The target is a DUF3081 domain-containing protein from Gammaproteobacteria, possibly a single domain of it, and the binder is a nanobody.

Target sequence: MSLSQHLFVFNHVLSKGKKHDDKYHLDGLTAWHDIDGYTCYLGYRDLVMTLMFHGRFSYEYQDRIVYNDFNSLVMGIFRRLSSNSIVG

Starting nanobody: EVQLVESGGGLVQAGGSLRLSCAASGSISNIFQQRWYRQAPGKQRELVASIFQAGVTIYVDSVKGRFTISRDNAENTLYLQMNSLKPEDTAVYYCWDFDYGEDFAYYWGQGTQVTVSS

Here is the predicted structure of the unmutated complex.
């Protein structure tokens, strides 16, 4: 799973998600950013992925099952959107 | 290989307006985020405004309501509309582009001077 795929999904959540409390929500994912947009976040349950300038990233989570579910969800969204774009 | 070229800077009196452009040369297909920065003499380069691929915009407090960032995807051009200019807006303005590709490329423009006289 590449950072590029996470950034793609982040933008999808920003574009199609419903905004609530300054966060964007779609398909169990939450996307938000800091006040200047320098740091971006992608969340799933208690997992928070921090997307940083220069392509760095980190995760905070309690449960590896949540981490695995998050990765599967992000990849699944990426594959569907890439397939729809080709078909589209 | 992408090159960013700013234009539209110049000398303007306080209260005036300028529109900055940042044209991209080369192939850009996967923009994540674009930004305008500025740097006044003797100061650090600071963020002015950001725009995400999704069209969501962010402004620093000092320019909210006066500046508008926008993008023309067909022309690969980023804009900064600057209204109600103040002498403290005097700076070199730089565009910045972050693309997500194999190597995560980001690019800086060379800058355009904006001078606001009182």
């Amino acid at each position: 799973m590449s950072l590029s795929q996470h950034l793609f999904v982040f933008n999808h959540v920003l574009s199609k998600g419903k905004k609530h409390d300054d966060k964007y929500h779609l398909d169990g994912l939450t996307a938000w950013h800091d006040i200047d947009g320098y740091t971006c976040y992608l969340g799933y349950r208690d997992l928070v992925m921090t997307l940083m300038f220069h392509g760095r990233f980190s995760y905070e989570y309690q449960d590896r099952i949540v981490y695995n579910d998050f990765n599967s969800l992000v990849m699944g969204i990426f594959r569907r959107l890439s397939s729809n774009s080709i078909v589209g | 290989e992408v090159q960013l070229v700013e234009s539209g800077g110049g000398l303007v009196q306080a209260g005036g307006s300028l529109r900055l452009s940042c044209a991209a040369s080369g192939s850009i297909s996967n923009i994540f985020q674009q930004r305008w920065y500025r740097q006044a003499p003797g100061k650090q380069r600071e963020l002015v405004a950001s725009i995400f691929q999704a069209g969501v915009t962010i402004y620093v407090d000092s320019v909210k309501g006066r500046f508008t960032i926008s993008r023309d995807n067909a022309e690969n051009t980023l804009y900064l509309q600057m209204n109600s200019l103040k002498p403290e807006d005097t700076a070199v303005y730089y565009c910045w582009d972050f693309d997500y590709g194999e190597d995560f490329a980001y690019y800086w423009g060379q800058g355009t001077q904006v001078t606001v006289s009182s």

The site combines a largely hydrophobic helical face (Leu3 to Ser15), strand residues Tyr24, His33 and Cys40, and loops carrying Asp34 through Tyr38 and Phe53. Numbering is sequential along each chain and follows no antibody scheme. All structures and effects are computed predictions of the interface, not measurements.

## Mutant 1

The first substitution is Phe32 to Tyr in CDR1, where the ring packs against target Leu7, Phe10, Asn11 and Cys40. It is expected to reduce affinity. No reliable binding pose emerges, suggesting that this mostly nonpolar pocket accommodates an added hydroxyl poorly.

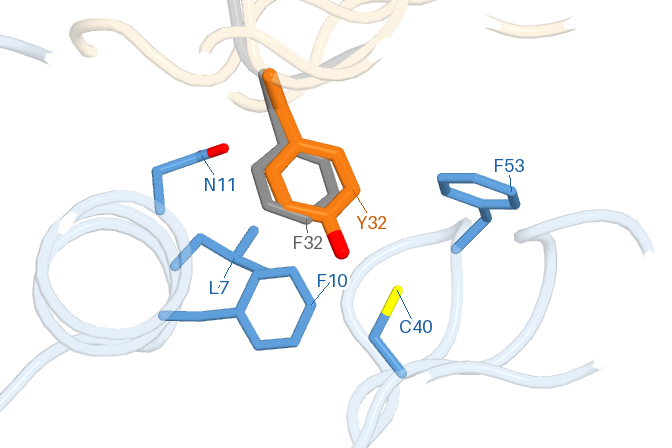
Phe32 to Tyr, with the old side chain gray, the new one orange, and target Leu7, Phe10, Asn11 and Cys40 blue. Dashes in these pictures mark polar contacts in a single prediction; the text goes by what most predictions agree on, which may be fewer bonds.

## Mutant 2

In CDR3, Phe98 to Asn and Phe104 to Lys replace rings that touch target Leu7 and target Leu3, Ser4 and Gly55, respectively. Predicted affinity is essentially unchanged. Neither polar replacement holds a steady contact, so both rings appear dispensable here.

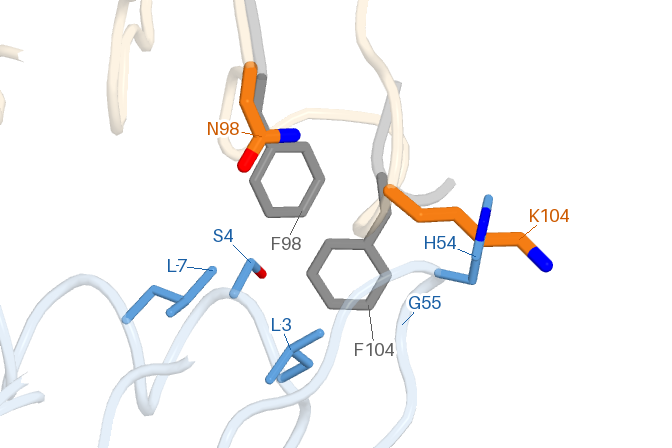
Phe98 to Asn and Phe104 to Lys, with target Leu3, Ser4 and Leu7.

## Mutant 3

Gln53 to Met and Ile58 to Ser alter CDR2. The glutamine hydrogen-bonds to target Asn11, and the isoleucine rests on target His33 and Asp36. The pair is expected to reduce affinity. Met53 still meets Asn11 but without the hydrogen bond, while Ser58 only grazes target His33 and Ile35. Either loss could be responsible.

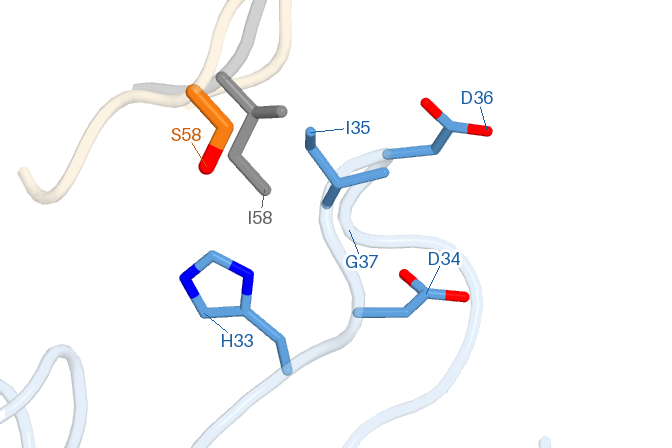
Ile58 to Ser, with target His33 through Gly37.

## Mutant 4

Arg35 to Gly in CDR1 accompanies Tyr100 to Trp in CDR3. The arginine hydrogen-bonds to the backbone of target Gly37 and lies against Tyr38; the tyrosine covers target Ser4, Leu7 and Phe8. Reduced affinity is expected. Gly35 makes no lasting contact, and both Trp100 and binder Phe98 lose target Leu7, so the loop and helix contacts probably both suffer.

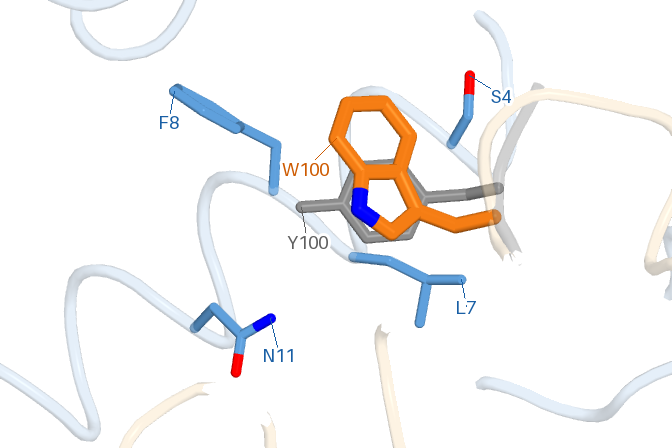
Tyr100 to Trp, with target Ser4, Leu7 and Phe8.

## Mutant 5

Ile58 to Ala shortens the side chain on target His33 and Asp36, and Phe98 to Ile replaces a ring on target Leu7. Together they are expected to enhance affinity, and both are carried forward. Ala58 retains Asp36, Ile98 has no steady partner, and binder Arg35 shifts its backbone hydrogen bond from target Gly37 to Tyr38. A smaller residue at 58 may let the loop settle differently, though neither substitution is tested alone.

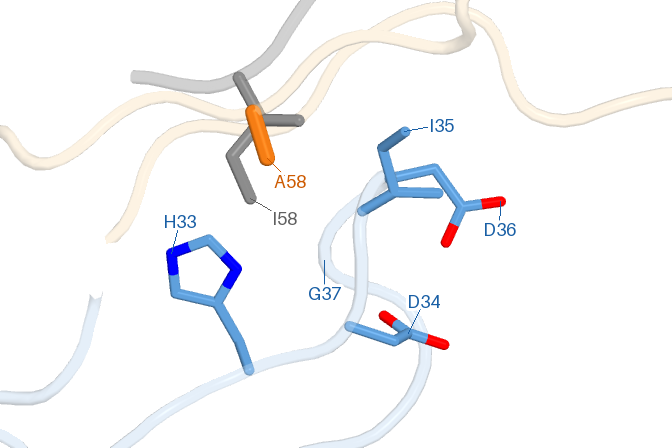
Ile58 to Ala, with target His33 through Gly37.

## Mutant 6

Phe32 to Arg and Gly101 to Lys place positive charges at a ring contacting target Leu7, Phe10 and Cys40 and a CDR3 glycine that brushes target Ser4. They are expected to reduce affinity sharply, and the complex has no dependable pose. Charge in the nonpolar pocket is the likelier cause, given Mutant 1.

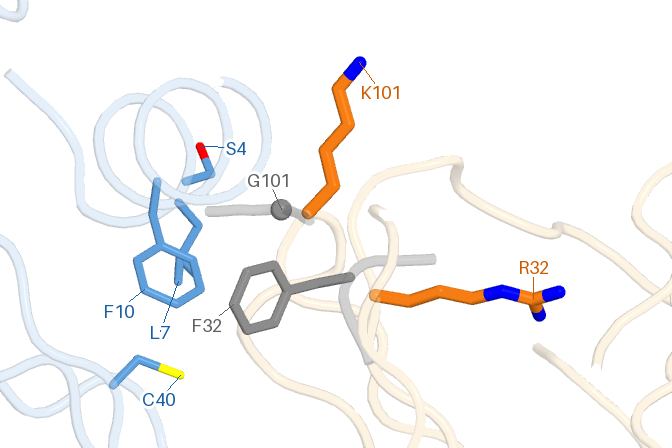
Phe32 to Arg and Gly101 to Lys, with target Ser4, Leu7, Phe10 and Cys40.

## Mutant 7

This mutant combines Ala58 to Val, beside target Asp36, with Phe104 to Leu, whose ring now reaches target Leu3, Leu7, His54 and Gly55. It is expected to reduce affinity. Leu104 keeps only the two leucines. Val58 adds target His33 and Gly37, but binder Ser50 loses its hydrogen bond to the Asp36 backbone and binder Leu47 leaves Tyr38. The branched valine may displace this target loop.

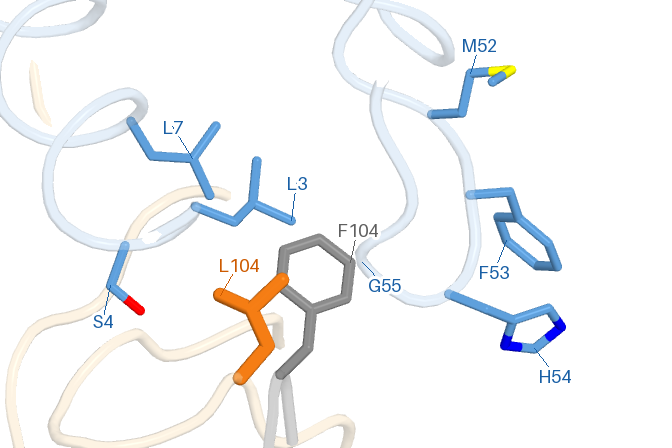
Phe104 to Leu, with target Leu3, Leu7, His54 and Gly55.

## Mutant 8

Val56 to Tyr enlarges a CDR2 residue that sits against target Leu14 and Tyr24. A large reduction in affinity is expected. The binder cannot be placed with confidence, probably because the ring is too bulky for this space.

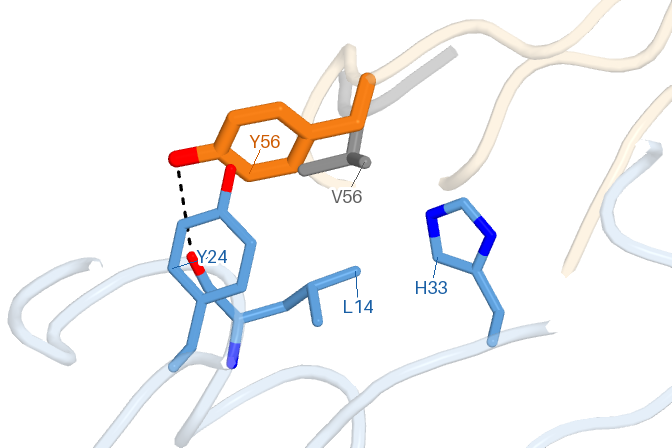
Val56 to Tyr, with target Leu14, Tyr24 and His33.

## Mutant 9

Arg35 to Pro is paired with Tyr106 to Phe in CDR3. The arginine packs against target Tyr38 and hydrogen-bonds to its backbone, while the tyrosine only skims target Phe53 and His54. The mutant is expected to reduce affinity greatly and yields no convincing pose. Proline is the stronger suspect, since it cannot donate that bond and may distort the binder's strand.

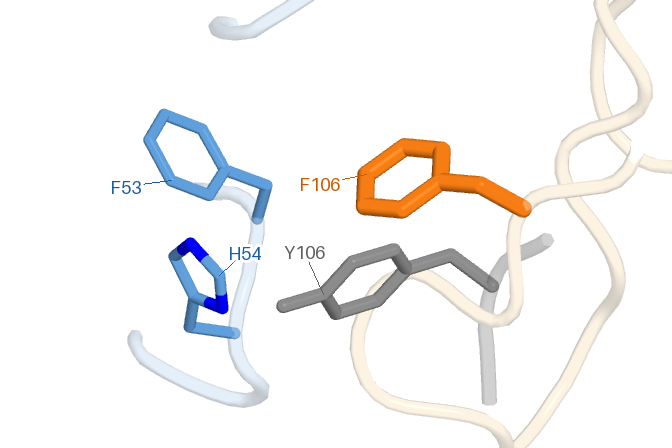
Tyr106 to Phe, with target Phe53 and His54.

## Mutant 10

Ala58 to Asn and Tyr100 to Met change residues touching target Asp36 and target Leu7 and Phe8, respectively. These substitutions are expected to reduce affinity markedly. Both retain their partners, but binder Arg35 loses its hydrogen bond, Leu47 leaves target Tyr38, and Val56 leaves target Tyr24. The binder may shift as a whole, with either substitution the possible cause.

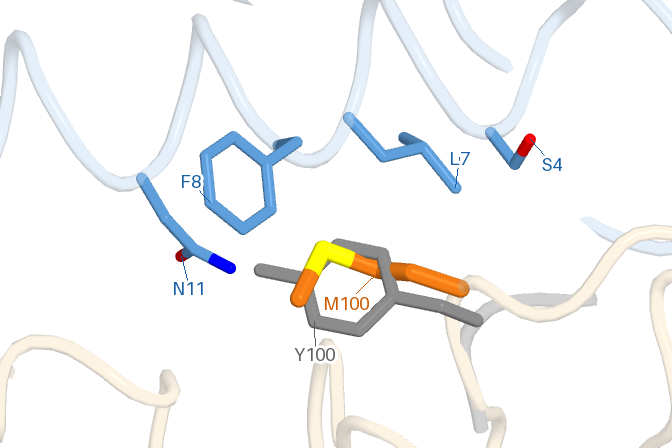
Tyr100 to Met, with target Ser4, Leu7 and Phe8.

## Mutant 11

The substitutions are Ala54 to Leu in CDR2 and Tyr100 to Leu. The alanine touches target Leu14 and Ser15, and its backbone hydrogen-bonds to Asn11; the tyrosine lies on target Leu7 and Phe8. Expected affinity falls steeply. Leu100 keeps both partners and gains a backbone hydrogen bond to target Ser4, but Leu54 retains only Ser15, and binder Val56 loses target Tyr24. Bulk at 54 may push CDR2 off the helix.

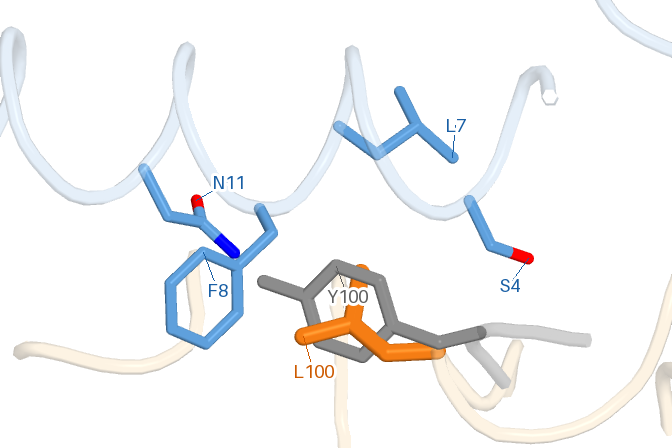
Tyr100 to Leu, with target Ser4, Leu7 and Phe8.

## Mutant 12

Ala54 to Pro, against target Asn11, Leu14 and Ser15, comes with Ile98 to Leu, at a position lacking steady contact. The combination is expected to enhance affinity and becomes the best design so far. Pro54 packs against Asn11 and Ser15, and Leu98 reaches target Phe53. Binder Gln53 loses its hydrogen bond to Asn11, while the backbone of binder Phe32 gains one. A stiffer CDR2 and the added hydrophobic contact could each contribute.

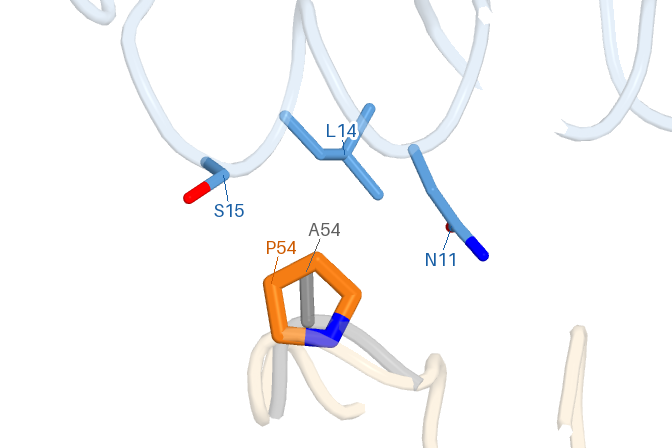
Ala54 to Pro, with target Asn11, Leu14 and Ser15.

## Mutant 13

Pro54 to Leu and Leu98 to Val replace the residues on target Asn11 and Ser15 and on target Phe53, respectively. They are expected to reduce affinity substantially. Val98 seems too short to reach Phe53, which binder Trp96 now contacts. As in Mutant 11, Leu54 touches only Ser15 and binder Val56 loses target Tyr24, again suggesting crowding.

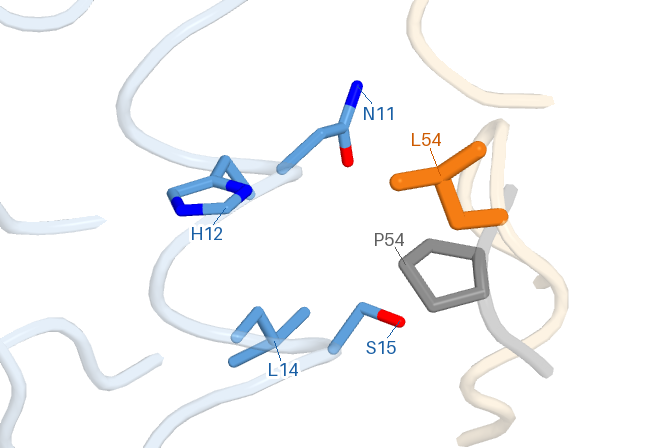
Pro54 to Leu, with target Asn11, Leu14 and Ser15.

## Mutant 14

Ile31 to Thr alters a CDR1 residue in marginal contact with target Asn11, and Pro54 to Arg alters one packed against Asn11 and Ser15. A strong reduction in affinity is expected. Thr31 has no steady contact, Arg54 keeps only Ser15, and binder Val56 again loses target Tyr24. The recurring pattern points to size at 54, although Thr31 may contribute.

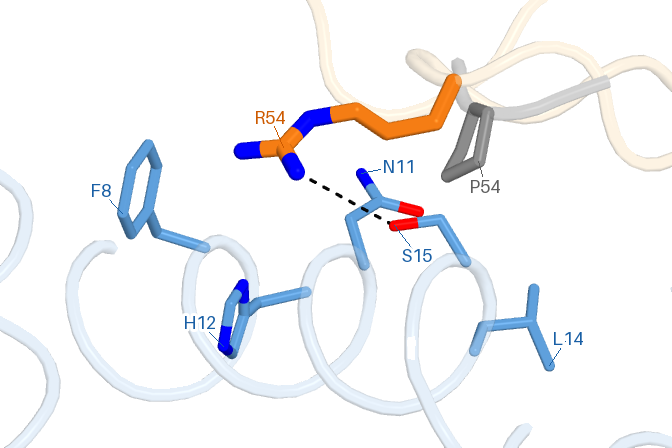
Pro54 to Arg, with target Asn11, Leu14 and Ser15.

## Mutant 15

Phe104 to Met replaces a ring spanning target Leu3, Leu7, Phe53, His54 and Gly55. This single substitution is expected to enhance affinity and is retained. Met104 packs against target Leu3, Ser4 and Leu7, and binder framework residue Val60 gains target Asp36. The flexible, unbranched chain may fit the start of the helix better, despite touching fewer residues.

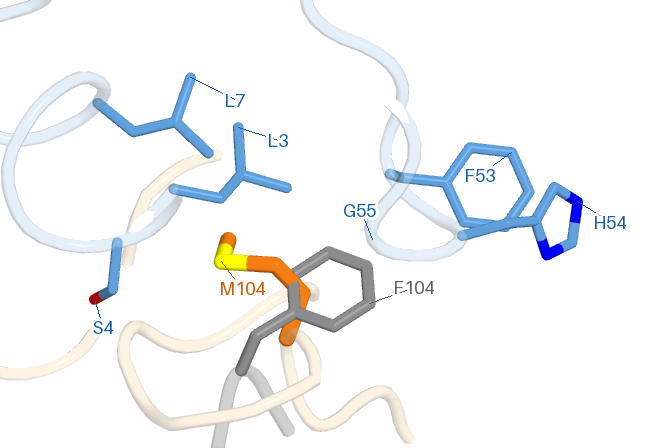
Phe104 to Met, with target Leu3, Ser4, Leu7 and Phe53 through Gly55.

## Mutant 16

Tyr59 to Phe in CDR2 joins Gly101 to Tyr. The original residues hydrogen-bond through their backbones to target Ile35 and Ser4, respectively. Affinity is expected to stay about the same, and neither substitution is kept. Phe59 preserves its bond, which needs no hydroxyl. Tyr101 has no steady contact, but new hydrogen bonds from binder Asp103 to target Ser2 and Ser4 may compensate.

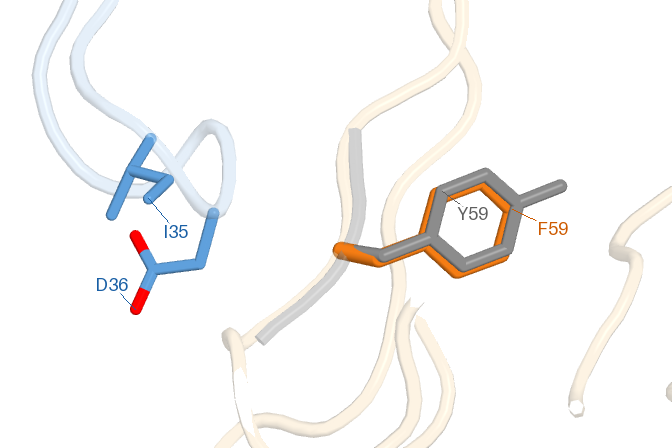
Tyr59 to Phe, with target Ile35 and Asp36.

## Final design

Mutant 15 is the best overall, carrying Ala54 to Pro, Ile58 to Ala, Phe98 to Leu and Phe104 to Met. Its interface is modelled with confidence, and its predicted affinity is far higher than that of the starting nanobody.

Final sequence: EVQLVESGGGLVQAGGSLRLSCAASGSISNIFQQRWYRQAPGKQRELVASIFQPGVTAYVDSVKGRFTISRDNAENTLYLQMNSLKPEDTAVYYCWDLDYGEDMAYYWGQGTQVTVSS

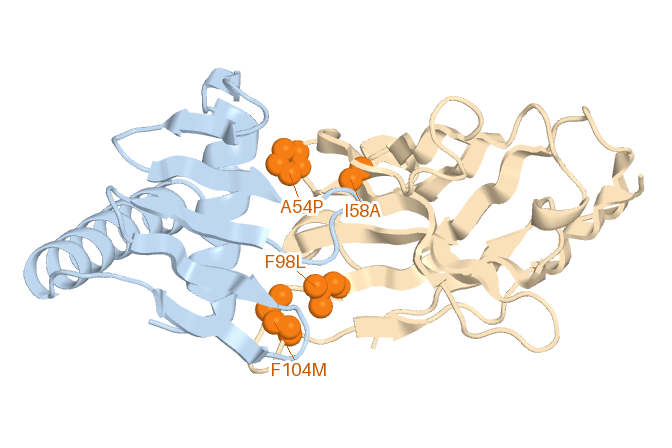
The final complex, with the target pale blue, the binder pale orange and the side chains that differ from the start as orange spheres.

## What the target favors

Along the target helix, the predictions favor nonpolar packing: binder Phe32 against Leu7, Phe10 and Cys40, Phe52 against Phe10 and Leu14, Tyr100 over Leu7 and Phe8, and flexible Met104 near Leu3. Binder CDR2 appears to need compact side chains, namely Pro54, Val56 and Ala58. Binder Arg35 supplies a hydrogen bond to the backbone of target Tyr38, and Leu98 reaches target Phe53.

The predictions argue against a hydroxyl or charge at binder position 32, bulk at 54 or 56, residues larger or more polar than alanine at 58, and replacing Arg35 or Tyr100. Only the preferences at 32, 56 and 104 rest on single substitutions; the other tested preferences are inferred from pairs.